Side-chain replacements in a minibinder against acylphosphatase

A tryptophan is the most distinctive residue of the site studied here, on an acylphosphatase from Betaproteobacteria. It lies in a helix that runs into a loop with two consecutive prolines. The binder is a 64-residue miniprotein that faces this surface with two helices. All structures and effects described below are predictions from a model, and none has been checked by experiment.

Target sequence: MPELHVIVSGRVQGVGFRDATQDMGQQLGLAGWVRNRSDGTVQVYARGEAPMLGELRAWLASGPPLARVDGVLDLPVSGNERSISPSQSFARLPTL

Starting binder sequence: SFEEAILEIAAAGFKTPKEIGRFVYDQLVKAGVSEKESKKIGNKLSMALVKEVRKVLKELRKLQ

Here is the predicted structure of the unmutated complex.
């Protein structure tokens, strides 16, 4: 199954980014999760149909109204990202 | 794609869901609504508009 794992940088915390990403993931029928990181970035993991992952990636480059996204960096996918079982199809995780 | 359609709309001078959400946020703050509530409303509006635009694009693809 296709997967996406990214770090989103910029002014992306405190702007409702996690809630908006969860909403977008749910609209696209993707499974995954989103969380803040202590370095000020937002981390996103998703899996599903490749076209829908492409739409999520494209949306992440803009984010919600108050966000300023400076970059979307691809990360390797490991077993850790997959093994997290969200209570919903697309979850918000605690800050790491 | 949705993002391609949004960019074409912006190039034509129309507002994107993100820009509309930001505009409403700005107007609410100007009217004395708290930053927290103004952000919540602007974000909800932006995401609702994203959803509606996706519905319309799906219908347009059926006309091909």
């Amino acid at each position: 199954m296709p997967e996406l794992h990214v770090i989103v940088s910029g002014r992306v915390q405190g702007v409702g980014f996690r809630d908006a990403t969860q909403d977008m993931g749910q609209q696209l029928g993707l499974a995954g999760w989103v969380r803040n990181r202590s370095d000020g970035t937002v981390q996103v993991y998703a899996r599903g149909e490749a076209p829908m992952l492409g739409e999520l990636r494209a949306w992440l480059a803009s984010g919600p109204p108050l966000a300023r996204v400076d970059g979307v960096l691809d990360l390797p996918v490991s077993g850790n990202e997959r093994s997290i079982s969200p209570s919903q199809s697309f979850a918000r995780l605690p800050t790491l | 794609s949705f993002e391609e359609a949004i960019l074409e709309i912006a190039a034509a001078g129309f507002k994107t869901p993100k820009e509309i959400g930001r505009f409403v946020y700005d107007q609410l703050v100007k009217a004395g609504v708290s930053e927290k509530e103004s952000k919540k409303i602007g974000n909800k509006l932006s995401m609702a508009l994203v959803k509606e635009v996706r519905k319309v694009l799906k219908e347009l693809r059926k006309l091909q």

At the start, the binder's first helix sets Lys18, Arg22 and Tyr25 against the target stretch from Ser62 to Ala67. Its second helix runs from target Val15 to target Glu55, with binder Met47 midway, touching target Trp59 and Met24. Each design is made from the best design so far and compared with it.

With p.Ile6Val + p.Lys39Met + p.Lys51Arg, the modelled interface improves. In the binder's second helix, Met39 gives up the lysine's hydrogen bond to the target Gly14 backbone but still rests on the nonpolar Val15 and Leu66. Binder Arg51 stays against target Gln27 and adds a salt bridge to Asp23, while binder Arg54 gains a hydrogen bond to the Gln27 backbone. Position 6 has no lasting contact either way. The credit cannot be divided, and all three replacements are carried forward.

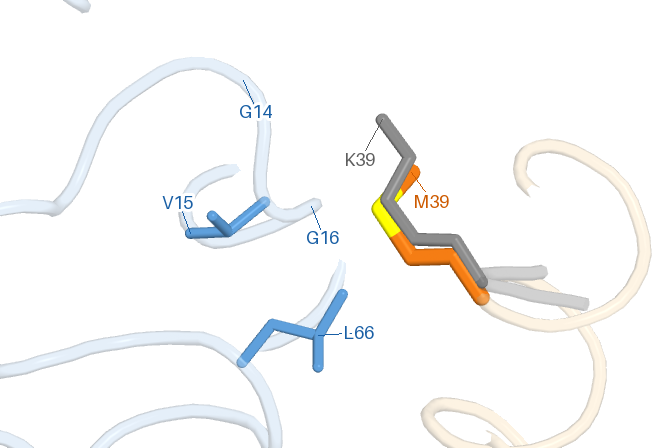
The p.Lys39Met replacement, with the old side chain in gray, the new one in orange and target Gly14, Val15, Gly16 and Leu66 in blue. Dashes in these pictures mark polar contacts in a single prediction; a bond that most other predictions lack is treated as absent in the text.

The design p.Lys18Phe + p.Arg22Ile + p.Asn43Gln is far less likely to bind, by the model, and is dropped. It cannot be placed reliably on the target, so its contacts are unknown. Binder Lys18 had hydrogen-bonded to the backbone of target Ser62 and Ala67, and binder Asn43 to that of Val15. A phenylalanine side chain cannot make such bonds, though any of the three replacements may contribute.

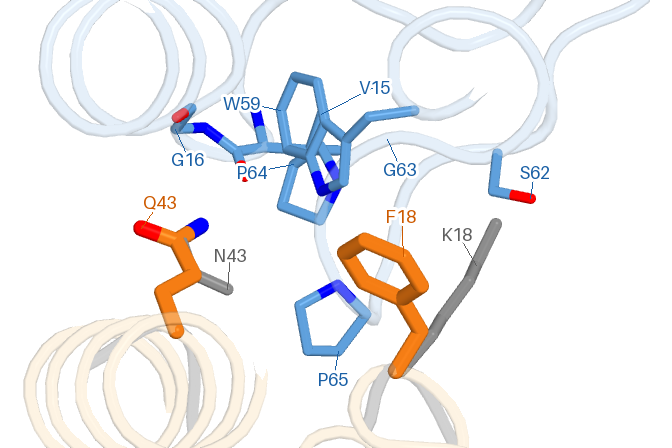
The p.Lys18Phe and p.Asn43Gln replacements, laid onto the earlier pose near target Val15, Ser62 and Pro65.

For p.Lys18Pro + p.Ser46Pro + p.Arg54Tyr, predicted affinity is much lower, and no dependable arrangement of the complex emerges. Proline lacks the backbone hydrogen that a helix uses for bonding, so one in each binder helix may distort the scaffold. Tyrosine also cannot reproduce the salt bridge from binder Arg54 to target Glu55.

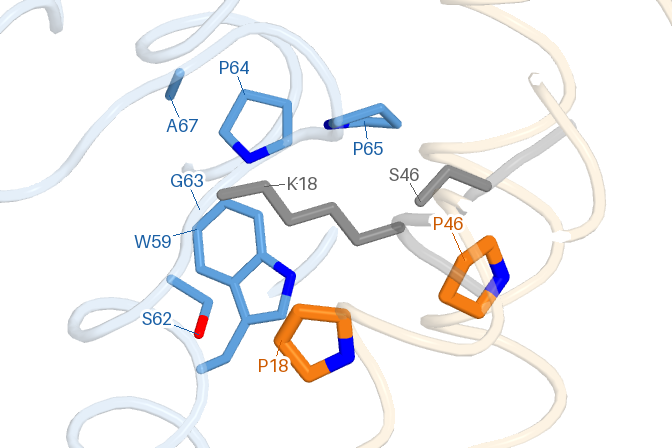
The p.Lys18Pro and p.Ser46Pro replacements beside target Trp59, Ser62, Pro64 and Pro65.

The combination p.Lys18Ile + p.Ser46Gln + p.Val50Ile underperforms in silico. Binder Ile18 still lies against target Ser62, Pro64 and Pro65, but without the lysine's hydrogen bonds. Binder Gln46 adds a bond to the target Gly63 backbone, and binder Ile50 stays on target Met24 while Met47 loses touch with it. The new bond apparently does not repay the losses, and nothing is kept.

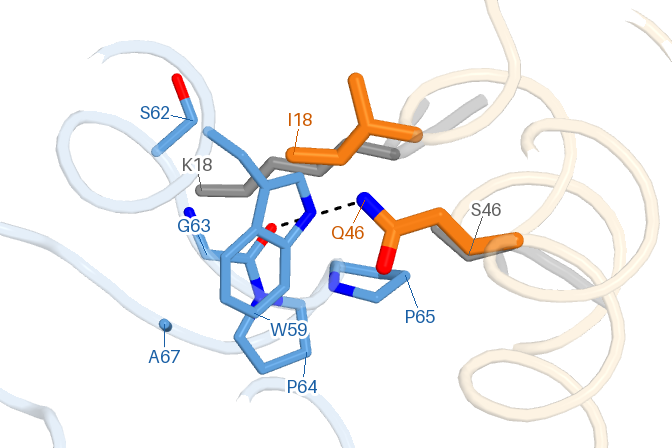
The p.Lys18Ile and p.Ser46Gln replacements with target Ser62, Gly63, Pro65 and Ala67.

On its own, p.Thr16Ile is predicted to be advantageous and is carried forward. Neither side chain at this first-helix position holds a contact with the target, yet nearby binder Phe14 now settles against target Ala58 and Trp59. The effect seems indirect: isoleucine generally suits a helix better than threonine and may help position the aromatic ring.

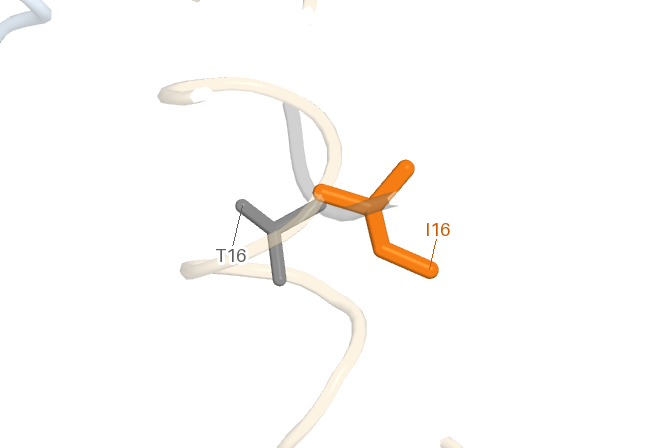
The p.Thr16Ile replacement, with no target residue near enough to be drawn.

With p.Phe14Ile + p.Gly21Trp + p.Arg22Leu, the modelled interface deteriorates sharply, and the binder's placement becomes uncertain. The first helix loses the ring that lay on target Ala58 and Trp59. Binder Gly21 had only grazed target Pro65, and a tryptophan there may not fit so near the loop. Neither explanation is isolated by this design.

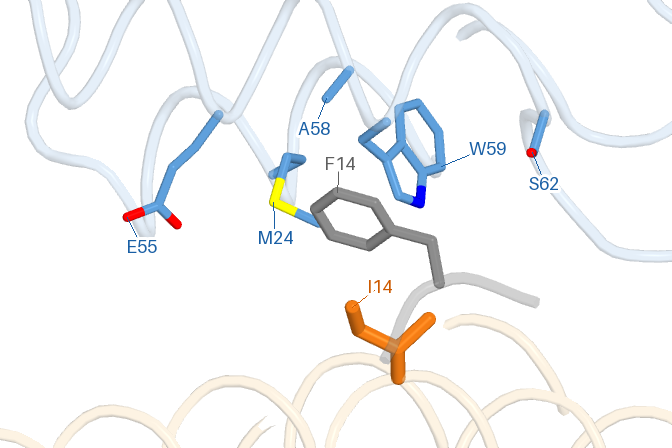
The p.Phe14Ile replacement near target Met24, Ala58 and Trp59.

The replacement p.Arg54Lys lowers predicted affinity. Lysine at this second-helix position preserves the salt bridge to target Glu55 but loses the arginine's contact with target Leu28. Charge alone therefore seems insufficient, and covering the neighbouring nonpolar surface probably matters.

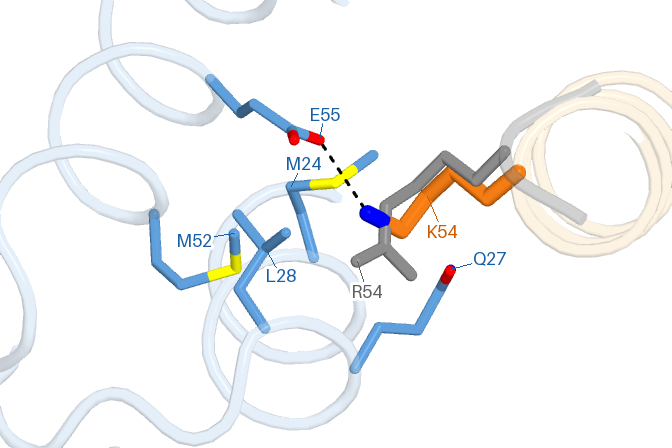
The p.Arg54Lys replacement with target Gln27, Leu28 and Glu55.

One helical turn earlier, p.Val50Glu is predicted to be severely damaging. Valine had rested on target Met24, whereas glutamate hydrogen-bonds to target Trp59. Binder Lys18 also shifts toward target Gly63, losing its backbone hydrogen bonds and its contact with Pro64. Putting a charge in this largely nonpolar spot probably costs more than the new bond returns.

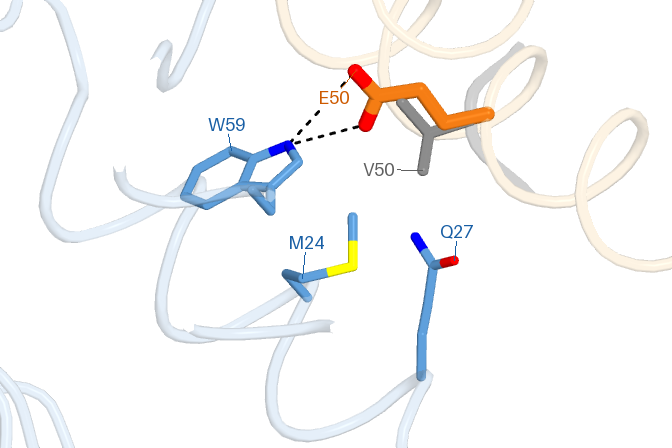
The p.Val50Glu replacement with target Met24, Gln27 and Trp59.

The design p.Tyr25Phe leaves predicted affinity about the same. Either ring reaches from the binder's first helix to target Leu66, which suggests that the hydroxyl adds little. The best design so far retains Tyr25.

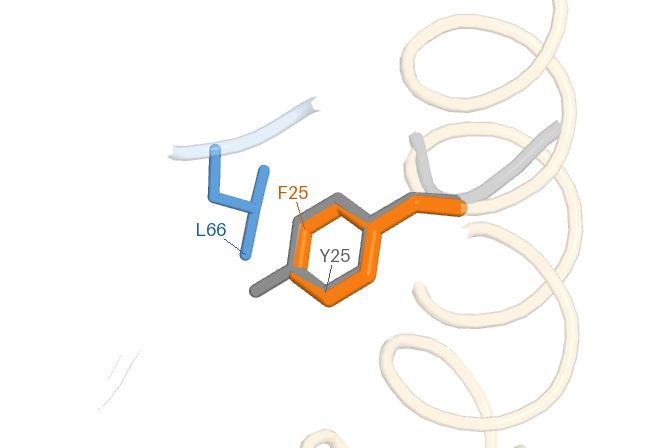
The p.Tyr25Phe replacement beside target Leu66.

A binder carrying only p.Lys18Tyr is much less likely to bind, by the model, and has no trustworthy position on the target. This time the loss belongs to position 18 alone. Lysine's slender chain can lie along target Pro64 and Pro65 while its amino group reaches backbone oxygens, and a broad, rigid ring presumably cannot do both.

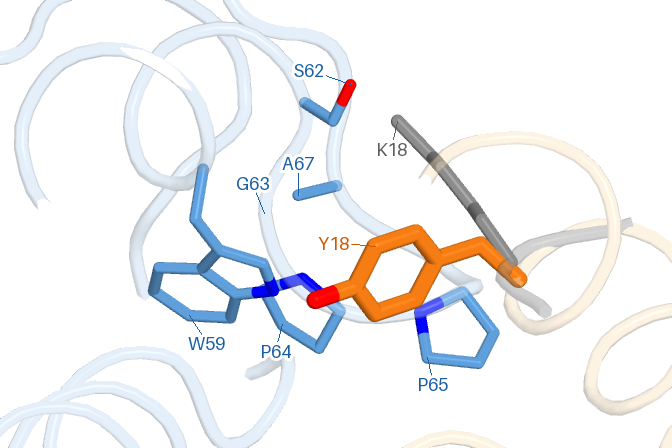
The p.Lys18Tyr replacement, laid onto the earlier pose beside target Ser62, Pro64, Pro65 and Ala67.

Predicted affinity for p.Phe14Gln + p.Arg22Lys + p.Val50Arg is lower. Binder Gln14 merely brushes target Ala58 and Ser62, Lys22 stays on target Leu66, and Arg50 leans on target Trp59 instead of Met24. Elsewhere, binder Met47 loses target Ala20 and binder Arg51 loses its salt bridge to Asp23. Making two nonpolar positions polar near the tryptophan is a plausible cause.

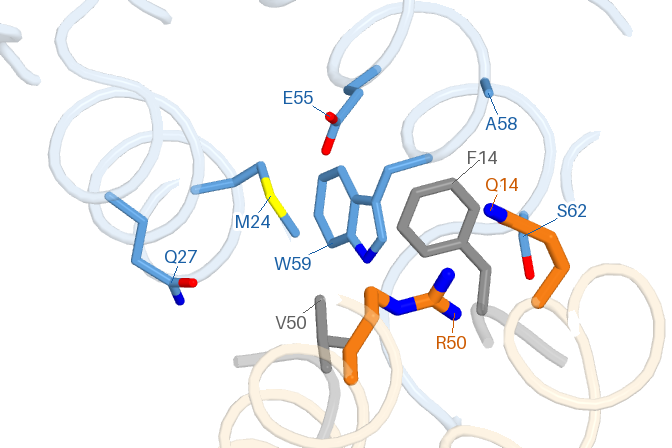
The p.Phe14Gln and p.Val50Arg replacements around target Met24, Ala58 and Trp59.

Near the binder's amino terminus, p.Phe2Tyr outperforms the best design so far in silico and is adopted. Neither ring engages the target steadily, but binder Glu3 now meets target Pro51, and binder Leu7 meets target Gly54 and Glu55. The start of the first helix seems to sit closer to the target, although the contacts do not reveal how a hydroxyl brings this about.

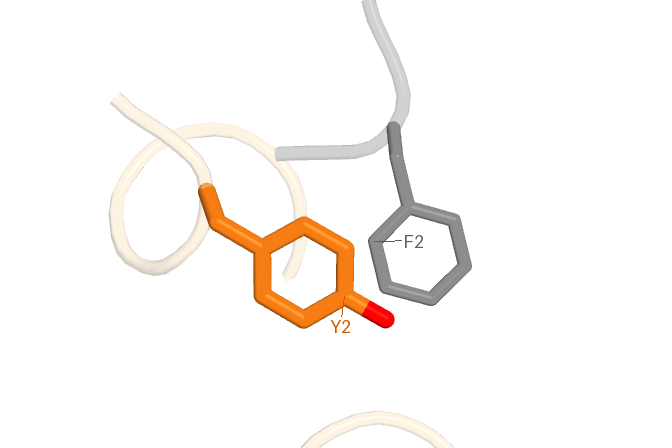
The p.Phe2Tyr replacement, with the old binder laid onto the new pose and no target residue near enough to be drawn.

At the far end of the second helix, p.Arg61Trp is predicted to be tolerated, with no clear gain. The salt bridge to target Glu55 becomes a hydrogen bond, and the ring covers target Pro51 and Met52, while binder Glu3 loses Pro51. These changes appear to cancel, and Arg61 stays.

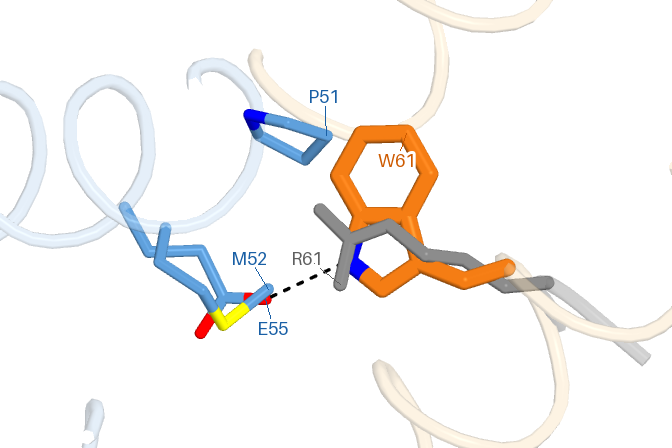
The p.Arg61Trp replacement with target Pro51, Met52 and Glu55.

With p.Val50Leu, the modelled interface deteriorates greatly. Leucine keeps target Met24 and also reaches Trp59, but binder Glu3 and Leu7 come away from the target. The larger side chain may wedge the partners apart, so an added local contact need not make a better interface.

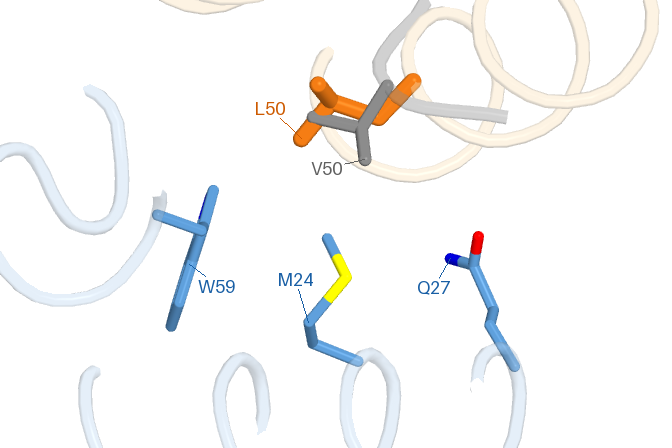
The p.Val50Leu replacement facing target Met24, Gln27 and Trp59.

The replacement p.Met47Asn gives far lower predicted affinity. From the middle of the second helix, methionine had spanned target Ala20, Asp23, Met24 and Trp59. Asparagine keeps Met24 and hydrogen-bonds to Asp23 and the Ala20 backbone, but it no longer reaches Trp59, and binder Glu3 and Leu7 lose their contacts. Polar bonds seem a poor substitute for a long, flexible, nonpolar side chain here.

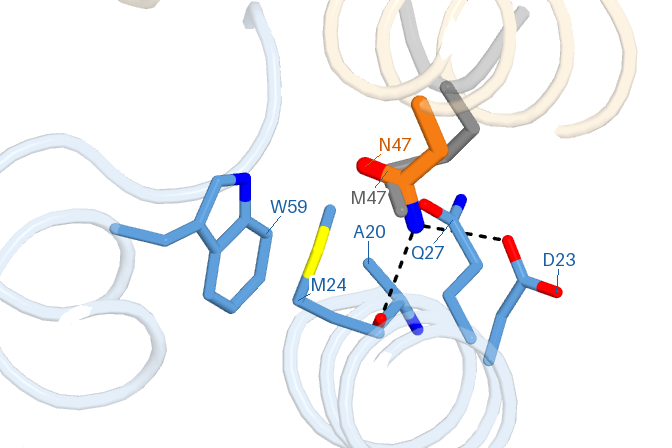
The p.Met47Asn replacement among target Ala20, Asp23, Met24 and Trp59.

Next door, p.Ser46Thr is predicted to be strongly damaging. Both side chains touch target Pro65, yet binder Glu3 and Leu7 again detach. The local contact does not explain the loss. Threonine branches close to the backbone and may tilt the binder against the rigid proline, in a way that the unbranched glutamine tried earlier need not.

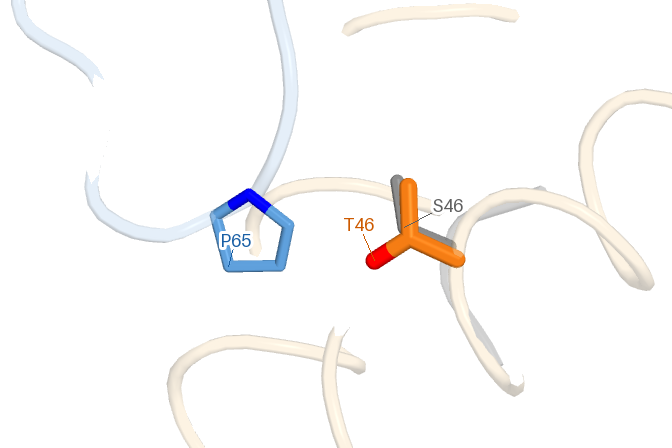
The p.Ser46Thr replacement beside target Pro65.

The design p.Arg54Leu performs about as well in silico as the best design so far. Leucine gives up the hydrogen bonds to target Gln27 and the salt bridge to Glu55, but lies against Met24, Gln27 and Leu28. Binder Val50 also gains target Trp59, and binder Arg61 gains target Met52. Together with the lysine result, this suggests that covering Leu28 matters more than carrying a charge. Arg54 is retained.

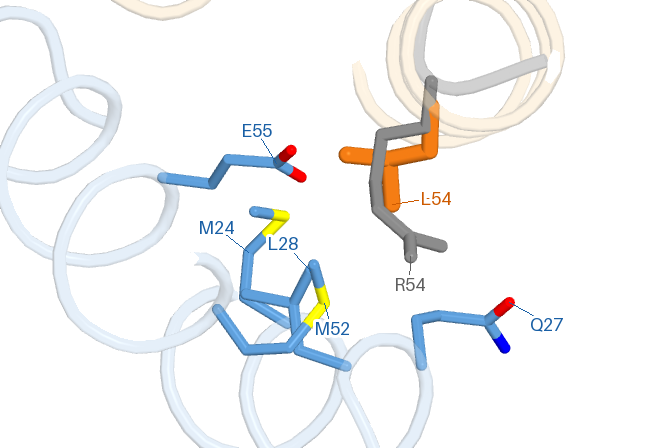
The p.Arg54Leu replacement with target Met24, Gln27, Leu28 and Glu55.

The combination p.Glu3Asp + p.Phe14Glu + p.Arg61Met underperforms in silico by a wide margin. Binder Asp3 no longer holds target Pro51, Glu14 only skims target Ala58 and leaves Trp59, and Met61 offers nothing in place of the salt bridge to target Glu55. Binder Leu7 also detaches, and Arg54 loses a hydrogen bond to target Gln27. Each replacement removes a contact, so none can be singled out.

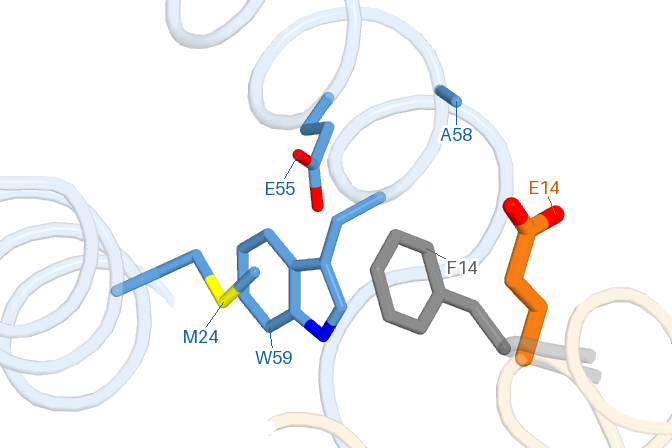
The p.Phe14Glu replacement near target Glu55, Ala58 and Trp59.

The best design overall is p.Phe2Tyr + p.Ile6Val + p.Thr16Ile + p.Lys39Met + p.Lys51Arg. By the model, it is far more likely to bind than the starting design, and its interface is predicted with confidence.

Final binder sequence: SYEEAVLEIAAAGFKIPKEIGRFVYDQLVKAGVSEKESMKIGNKLSMALVREVRKVLKELRKLQ

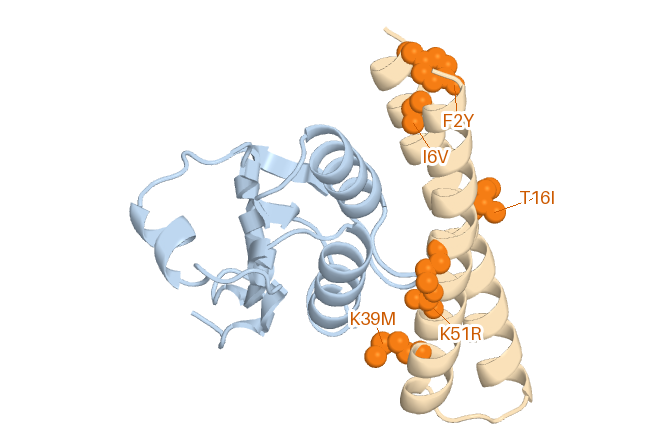
The whole final complex, with the target in pale blue, the binder in pale orange and the side chains that differ from the start as orange spheres.

The predictions favor a binder that covers the patch around target Trp59 and Met24 with well-fitted nonpolar side chains: an aromatic ring at 14, methionine at 47 and a compact valine at 50. The evidence for Phe14 comes from its contacts and from combined replacements. Against the target's proline loop, they favor binder Lys18 for its bonds to the backbone, a small serine at 46, and tyrosine or phenylalanine at 25. Binder Met39 and Asn43 meet target Val15, and binder Arg51 pairs with target Asp23, though none of these was varied alone. Position 54 does well with arginine or leucine, both of which reach target Leu28, and position 61 accepts arginine or tryptophan. Binder Tyr2 and Ile16 help without steady contacts of their own, apparently by bringing more of the first helix onto the target.

The predictions argue against a ring at binder position 18, threonine at 46, a short polar side chain at 47, charge or extra bulk at 50, and probably proline within either helix. They give little reward for a new hydrogen bond or contact that comes at the expense of the fit elsewhere.